# Fitting an antibody to beta-alanine–pyruvate aminotransferase

A phenylalanine sits exposed on a helix of beta-alanine–pyruvate aminotransferase from Rhodoferax sp., an oily ring in a largely polar patch. This patch was the target for an antibody Fv. Every structure and binding outcome here came from computer prediction, with nothing measured at the bench.

Target sequence: MACAAGIAALDLLEREDGPGRVRALAPFFEQAVHSLNGARHVLDIRNIGLAAGLTIAPLPGEPARRPYEIAMKCWEAGFYVRYGGDTIQLAPPFISEQAEIERLINALGDALQATD

Starting antibody: VH: EVQLQQSGPELVQPGASVKISCKTSGYNFNILIMHWVKQSHGKSLEWIGGILVGTEFASYKQSFKDKATLTVDKSSSTAYMELNSLTSEDSAVYYCATRSFGYWGQGTLVTVSA VL: DILLTQSPAILSVSPGERVSFSCRASQSVSNLLHWFQQRINGSPRLLIEYASKLASGIPSRFSGSGSGTDFTLTINSVESEDIADYYCQQSKRDPTTFGSGTKLEIK

Co-folded model of the target and the binder:
Amino acid sequence: MACAAGIAALDLLEREDGPGRVRALAPFFEQAVHSLNGARHVLDIRNIGLAAGLTIAPLPGEPARRPYEIAMKCWEAGFYVRYGGDTIQLAPPFISEQAEIERLINALGDALQATD
Amino acid sequence: EVQLQQSGPELVQPGASVKISCKTSGYNFNILIMHWVKQSHGKSLEWIGGILVGTEFASYKQSFKDKATLTVDKSSSTAYMELNSLTSEDSAVYYCATRSFGYWGQGTLVTVSA
Amino acid sequence: DILLTQSPAILSVSPGERVSFSCRASQSVSNLLHWFQQRINGSPRLLIEYASKLASGIPSRFSGSGSGTDFTLTINSVESEDIADYYCQQSKRDPTTFGSGTKLEIK
Repeated sequence: MACAAGIAALDLLEREDGPGRVRALAPFFEQAVHSLNGARHVLDIRNIGLAAGLTIAPLPGEPARRPYEIAMKCWEAGFYVRYGGDTIQLAPPFISEQAEIERLINALGDALQATD
Repeated sequence: EVQLQQSGPELVQPGASVKISCKTSGYNFNILIMHWVKQSHGKSLEWIGGILVGTEFASYKQSFKDKATLTVDKSSSTAYMELNSLTSEDSAVYYCATRSFGYWGQGTLVTVSA
Repeated sequence: DILLTQSPAILSVSPGERVSFSCRASQSVSNLLHWFQQRINGSPRLLIEYASKLASGIPSRFSGSGSGTDFTLTINSVESEDIADYYCQQSKRDPTTFGSGTKLEIK
């Protein structure tokens, strides 16, 4: 388990300049994930910090299929998202930059558009 | 295929403002992130800022924070950049770009007469 | 801001030659470096993403390599349509920045 390495990275961010970087990045992440409110299949979006959940309209007769297919398309594009029930869940790494959050949102938007 | 069509060239006086448009087709405009880029004659490309169309949240490079204003009109699928208080140093070609710079507009030449 | 320095400023080669463009970053950008082509009077065109991934629709004579601070774009056999300016771009740190550019001329 890599808990020791992760804890050391968090301590460094807290002591050196971490609070300032997190404060700047979190507002962008919130705006970016909520910009998907107009996307295909998206019923609801909620976030806390650098984590977010999207509720996906169910496919008739196969209510869990859409989140699965969306997640698979994201994985093919190199972006890990979780799925479960009617949701897609995002939790980008602690040290993400705006450009990489943008690429995640691009990949998710494409997956939403491409999924029936 | 995303297509970006920009407004035509502008010849303006120092101190004036100009508003450049970037009309989008071929993709859901509301989920795009639209970037704007400056290219002065004979020089490289410089990122100005970007706007998240869905939330209309704009971010700017520090040096352009007081120069440029990014907006969108979702009903017409059009993004805008307004440049204020123009000087000769603002003379350049301005591009809109989206999908992490995978698609670019044709550019808009702005000439600020001396 | 991360400075990207491209060298040389001008490359002049004959058709069919192999040519390489250099991009050096002022600090590590991992593999978050991308390459663009801009023909005269044209818009930039994405060639390479993530240092080495060929963008959709780009001919296989283009390739990219490198990581960290030193990156190379290569055209295996130059064609006349490749006359253009070439730029690198980093997306590791905000603000995203572009390189100084290299002009390719064909003799």

Antibody residues carry a VH or VL label and are numbered sequentially along each chain; unlabelled residues belong to the target. Each mutant was built from, and compared with, the best design so far, called the template.

1. VH R99→K with VL K92→N brought a gain in predicted complex formation. In CDR-H3, the arginine had formed a salt bridge with D110, rested against N106 and hydrogen-bonded to its backbone. Lysine kept only the salt bridge, while VH I31 gained contact with Q113. VL position 92 only grazed the target before and after. This mutant could not separate the two mutations, and both entered the template.

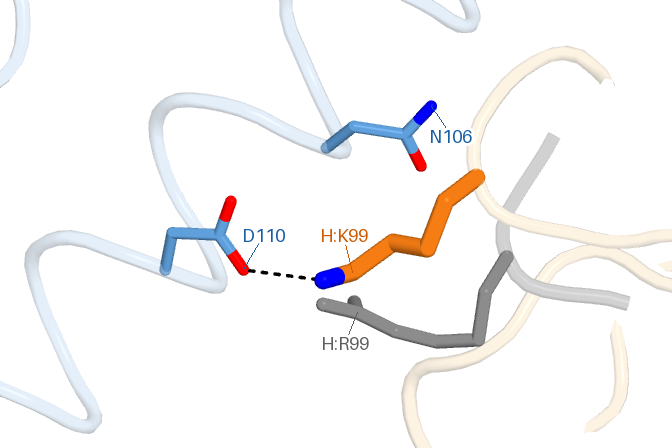
VH R99→K beside N106 and D110, with the old side chain gray, the new one orange and target residues blue. These views use one predicted model apiece and draw its polar contacts as dashes; the description keeps to bonds found in a majority of the models.

2. Swapped into the template, VH Y27→G severely impaired predicted binding. The CDR-H1 tyrosine had hydrogen-bonded to D110, whereas glycine made no lasting contact. Hydrogen bonds from VH N28 and VH T55 to the backbones of G38 and Q31 also vanished, suggesting that the tyrosine helped seat neighbouring parts of VH. The mutation was dropped.

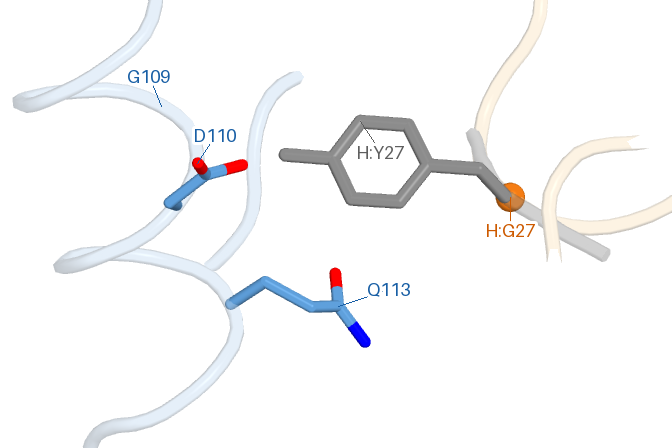
VH Y27→G with G109, D110 and Q113.

3. Following VL D94→T, modelled binding was enhanced. The CDR-L3 aspartate had lain against E97 and Q98 and hydrogen-bonded to the Q98 backbone, but it had also put negative charge beside that of E97. Neutral threonine merely brushed both residues, so relief from repulsion probably outweighed the lost contacts. This mutant became the template.

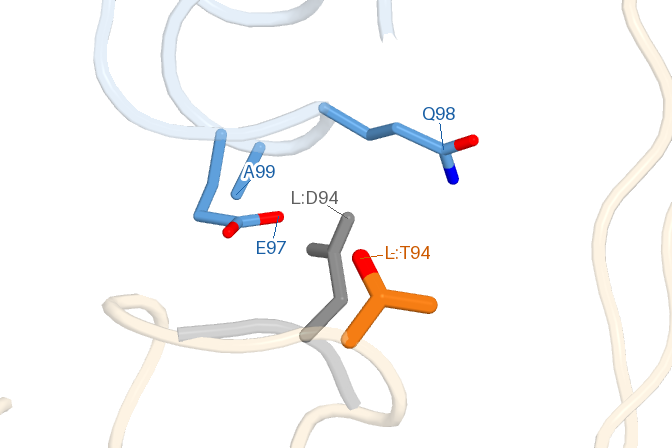
VL D94→T near E97, Q98 and A99.

4. With VH T55→N and VH F57→T, the complex was expected to be far less stable. In CDR-H2, the new asparagine kept the bond to the Q31 backbone and contact with S35, but lost the other Q31 hydrogen bond and the packing against Q31 and H34. Threonine at VH 57 touched Q31 but no longer reached F28, and VH N28 lost its bond to G38. Either mutation could have been responsible, and neither was kept.

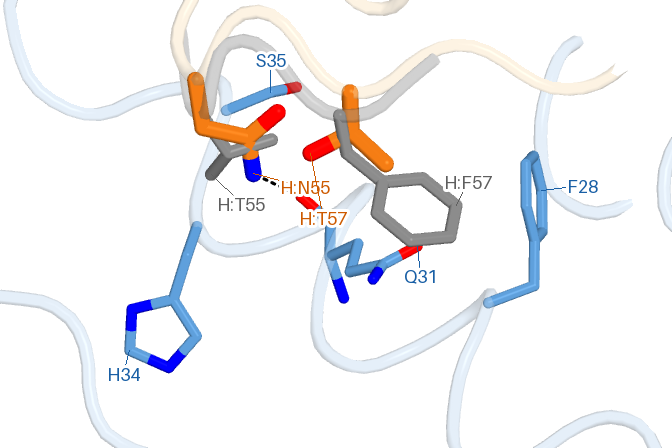
VH T55→N and VH F57→T with F28, Q31, H34 and S35.

5. VH N28→L with VH S100→L meant a large loss in predicted complex formation. The asparagine had bonded to the G38 backbone, while the serine had bonded to N106, leaned on R103 and made a backbone hydrogen bond with E102. Leucine side chains are bulky and cannot hydrogen-bond, a plausible cause, but the mutant could not be placed reliably on the target. The template stood.

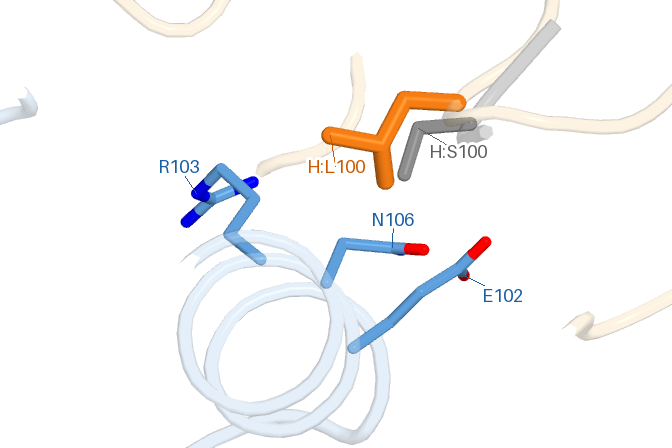
VH S100→L among E102, R103 and N106.

6. Introduced into the template, VH Y27→S and VH G54→A sharply weakened computed binding. Serine lost both of the tyrosine's hydrogen bonds to D110, presumably because its hydroxyl could not reach. Alanine settled against S35, which glycine had only skimmed. The backbone bonds to G38 and Q31 disappeared again, along with VH I31's contact with Q113, and the pair was discarded.

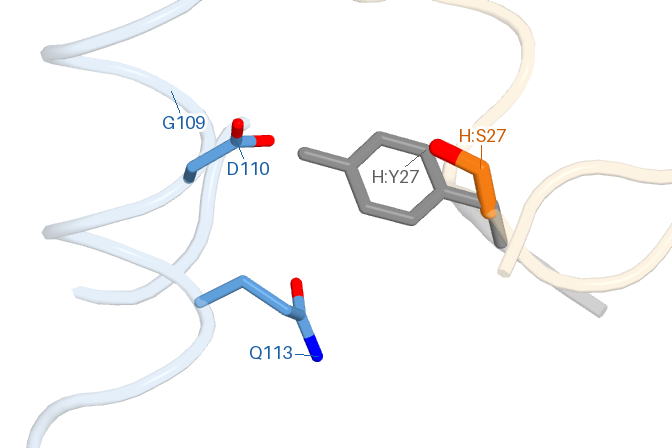
VH Y27→S beside G109, D110 and Q113.

7. After the reversion VH K99→R, predicted binding was greatly reduced. Arginine kept lysine's salt bridge with D110 and its contact with N106, and even added a bond to the N106 backbone, so the contacts did not explain the result. This single mutation did suggest that lysine had contributed to the first mutant's gain. Lysine stayed.

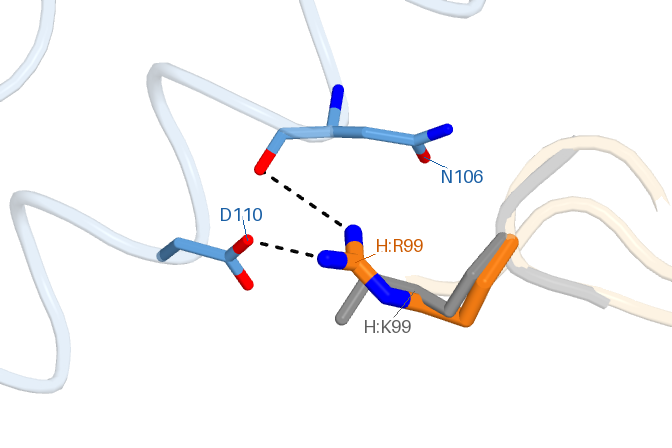
VH K99→R with N106 and D110.

8. Once the antibody acquired VH I31→V and VH I33→E, the modelled complex was much less stable. VH I31 had nestled against L36, A39, G109 and Q113, and VH I33 against E102. No trustworthy arrangement emerged for the mutant. Glutamate may have repelled E102, and the shorter valine may have filled its space poorly. Both were left behind.

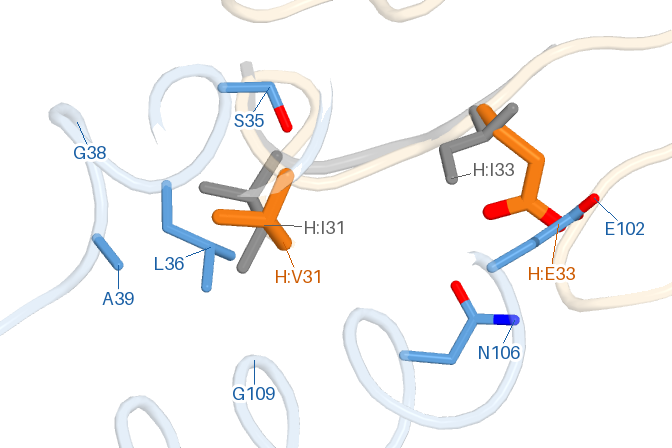
VH I31→V and VH I33→E laid onto the template's pose, near L36, A39, E102 and G109.

9. For VH F57→R, the predicted consequence was a loss in complex formation. Arginine still lay against Q31 but gave up F28, and VH T55 lost its bond to the Q31 backbone. Threonine here had also lost F28, suggesting that an aromatic partner suited the target's ring. The template kept phenylalanine.

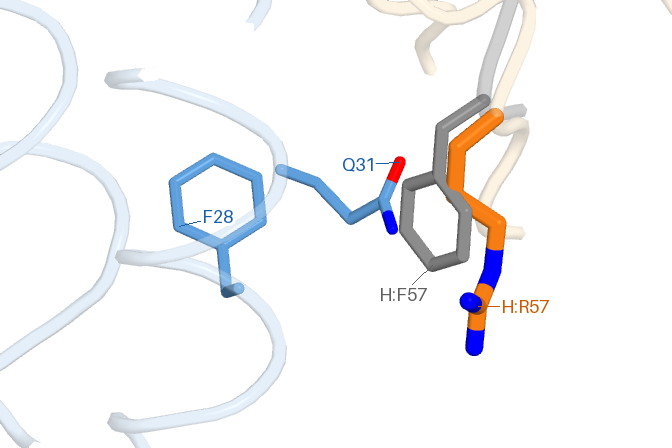
VH F57→R next to F28 and Q31.

10. Placed in the template, VH I33→F and VH L52→I boosted predicted binding. Where isoleucine at VH 33 had touched only E102, phenylalanine also reached F28, A32 and I105, a hydrophobic surface well suited to a large ring. VH 52 kept its contacts with F28, Q31 and A32. The broader packing may explain the gain, although neither mutation was tried alone. Both were carried forward.

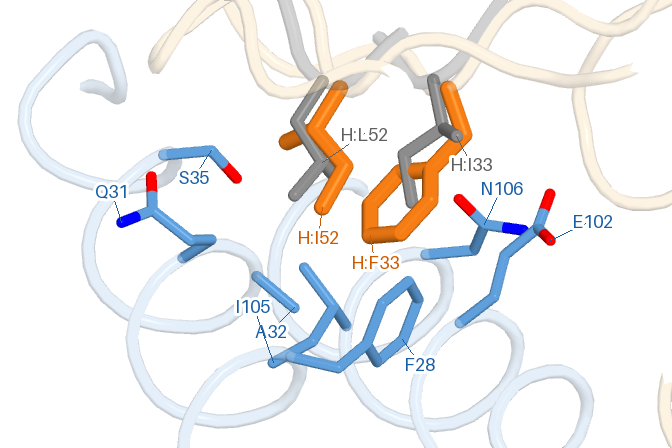
VH I33→F and VH L52→I with F28, Q31, A32, E102 and I105.

11. Following VL L32→P, computed binding was essentially unaltered. Proline gave up the CDR-L1 leucine's contact with E100, and VL Y50 also stopped packing there. Meanwhile, VL Y50 gained a hydrogen bond to R103 and VL T94 a backbone hydrogen bond with E97, perhaps offsetting the losses. The template was unchanged.

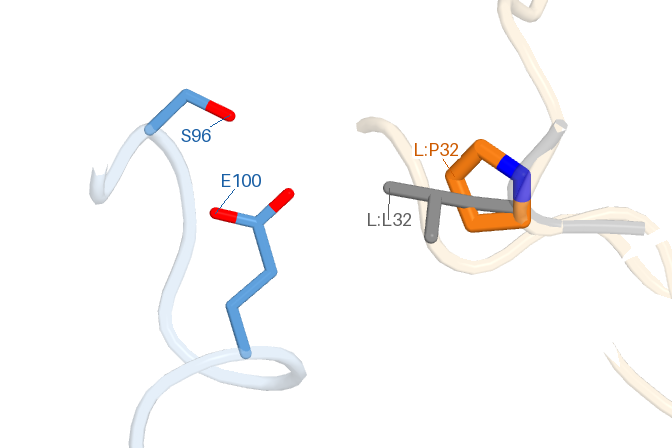
VL L32→P near S96 and E100.

12. With VL R93→D, the complex was predicted to be about as stable as before. Arginine had formed a salt bridge with E97 while sitting near the positive R21. Aspartate removed both interactions and put negative charge near E97 instead. Neither charge seemed an ideal match for these mixed neighbours, and arginine remained.

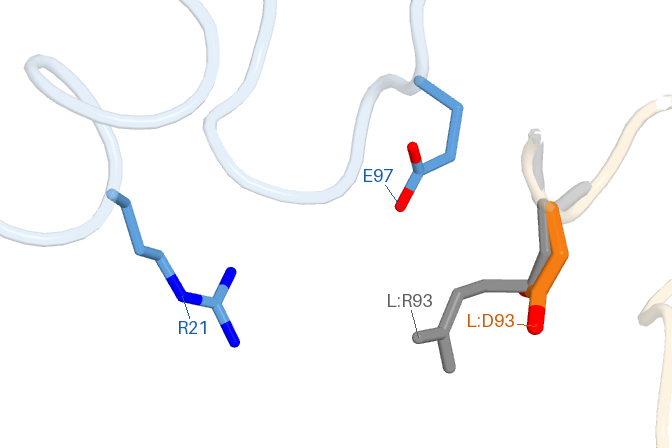
VL R93→D with R21 and E97.

13. VH Y27→A with VL S91→T produced a large loss in modelled complex formation. Alanine abandoned the bonds to D110, and threonine traded serine's hydrogen bond to R103 for contact with A99. CDR-H1 contacts also shifted: VH L32 met L36 and I105, and VH F33 met N106, but VH N28 lost G38 and VH I31 lost L36 and G38. The result echoed the earlier tyrosine replacements, though the VL mutation may have contributed. Neither was retained.

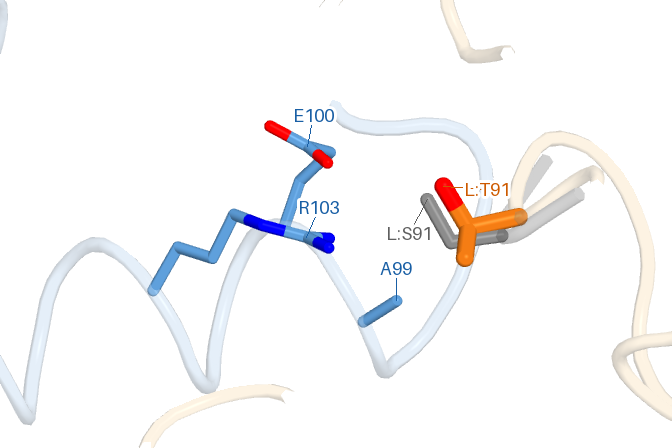
VL S91→T beside A99, E100 and R103.

14. Swapped into the template, VH I31→T impaired predicted binding. Isoleucine had spanned L36, G38, A39, G109 and Q113. The smaller, more polar threonine reached only L36, and VH N28 lost its bond to G38. This mostly nonpolar patch appeared to need hydrophobic bulk, and isoleucine stayed.

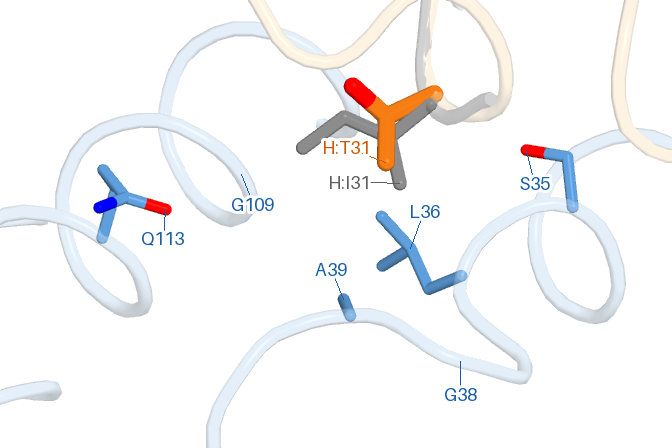
VH I31→T among L36, G38, A39, G109 and Q113.

15. After VH F33→H and VH G54→K, computed binding was greatly reduced. Histidine kept A32 and E102 and hydrogen-bonded to S35, but lost F28 and I105. Lysine, replacing a glycine that hardly met S35, lay against S35 and N37 and bonded to the N37 backbone. Elsewhere, VH N28 and VH I31 lost G38, and VH T55 lost the Q31 backbone. The new polar contacts apparently could not cover these losses, and the pair was dropped.

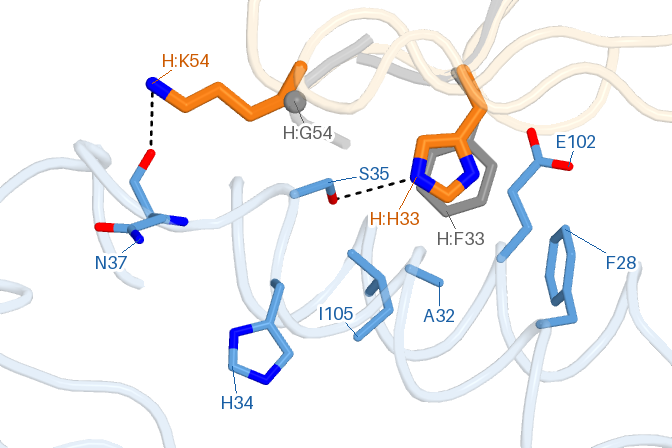
VH F33→H and VH G54→K with F28, A32, S35, N37, E102 and I105.

The best design overall was mutant 10, predicted to bind far better than the starting antibody. It carried VH I33→F, VH L52→I, VH R99→K, VL K92→N and VL D94→T.

Final antibody: VH: EVQLQQSGPELVQPGASVKISCKTSGYNFNILFMHWVKQSHGKSLEWIGGIIVGTEFASYKQSFKDKATLTVDKSSSTAYMELNSLTSEDSAVYYCATKSFGYWGQGTLVTVSA VL: DILLTQSPAILSVSPGERVSFSCRASQSVSNLLHWFQQRINGSPRLLIEYASKLASGIPSRFSGSGSGTDFTLTINSVESEDIADYYCQQSNRTPTTFGSGTKLEIK

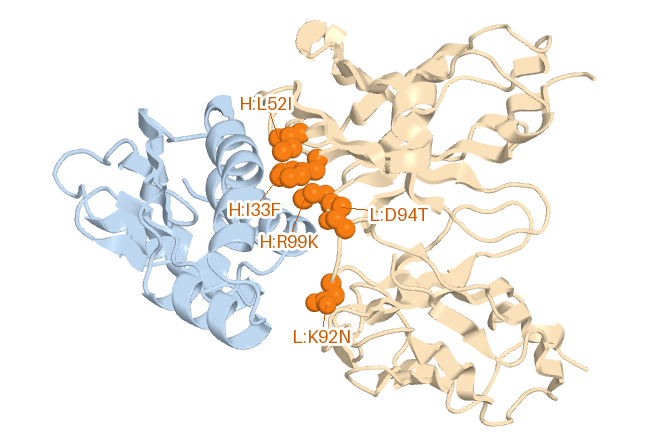
The whole final complex, with the target pale blue, the antibody pale orange and side chains that differ from the start as orange spheres.

The predictions favored a hydrophobic cluster around F28, with phenylalanines at VH 33 and VH 57 and an aliphatic residue at VH 52, plus isoleucine at VH 31 over the L36 patch. At D110, they preferred tyrosine at VH 27 and lysine over arginine at VH 99. The best design also kept hydrogen bonds from VH N28, VH H35, VH T55, VH S100, VL H34, VL Y50 and VL S91, though none of these residues was mutated alone. Near E97, neutral threonine at VL 94 beat aspartate, while VL 32 and VL 93 each tolerated the one change tried.

The models argued against shrinking the hydrophobic contacts or making them polar, and against shortening VH Y27. More tentatively, they disfavored an acid facing E102 and leucine in place of small hydrogen-bonding residues.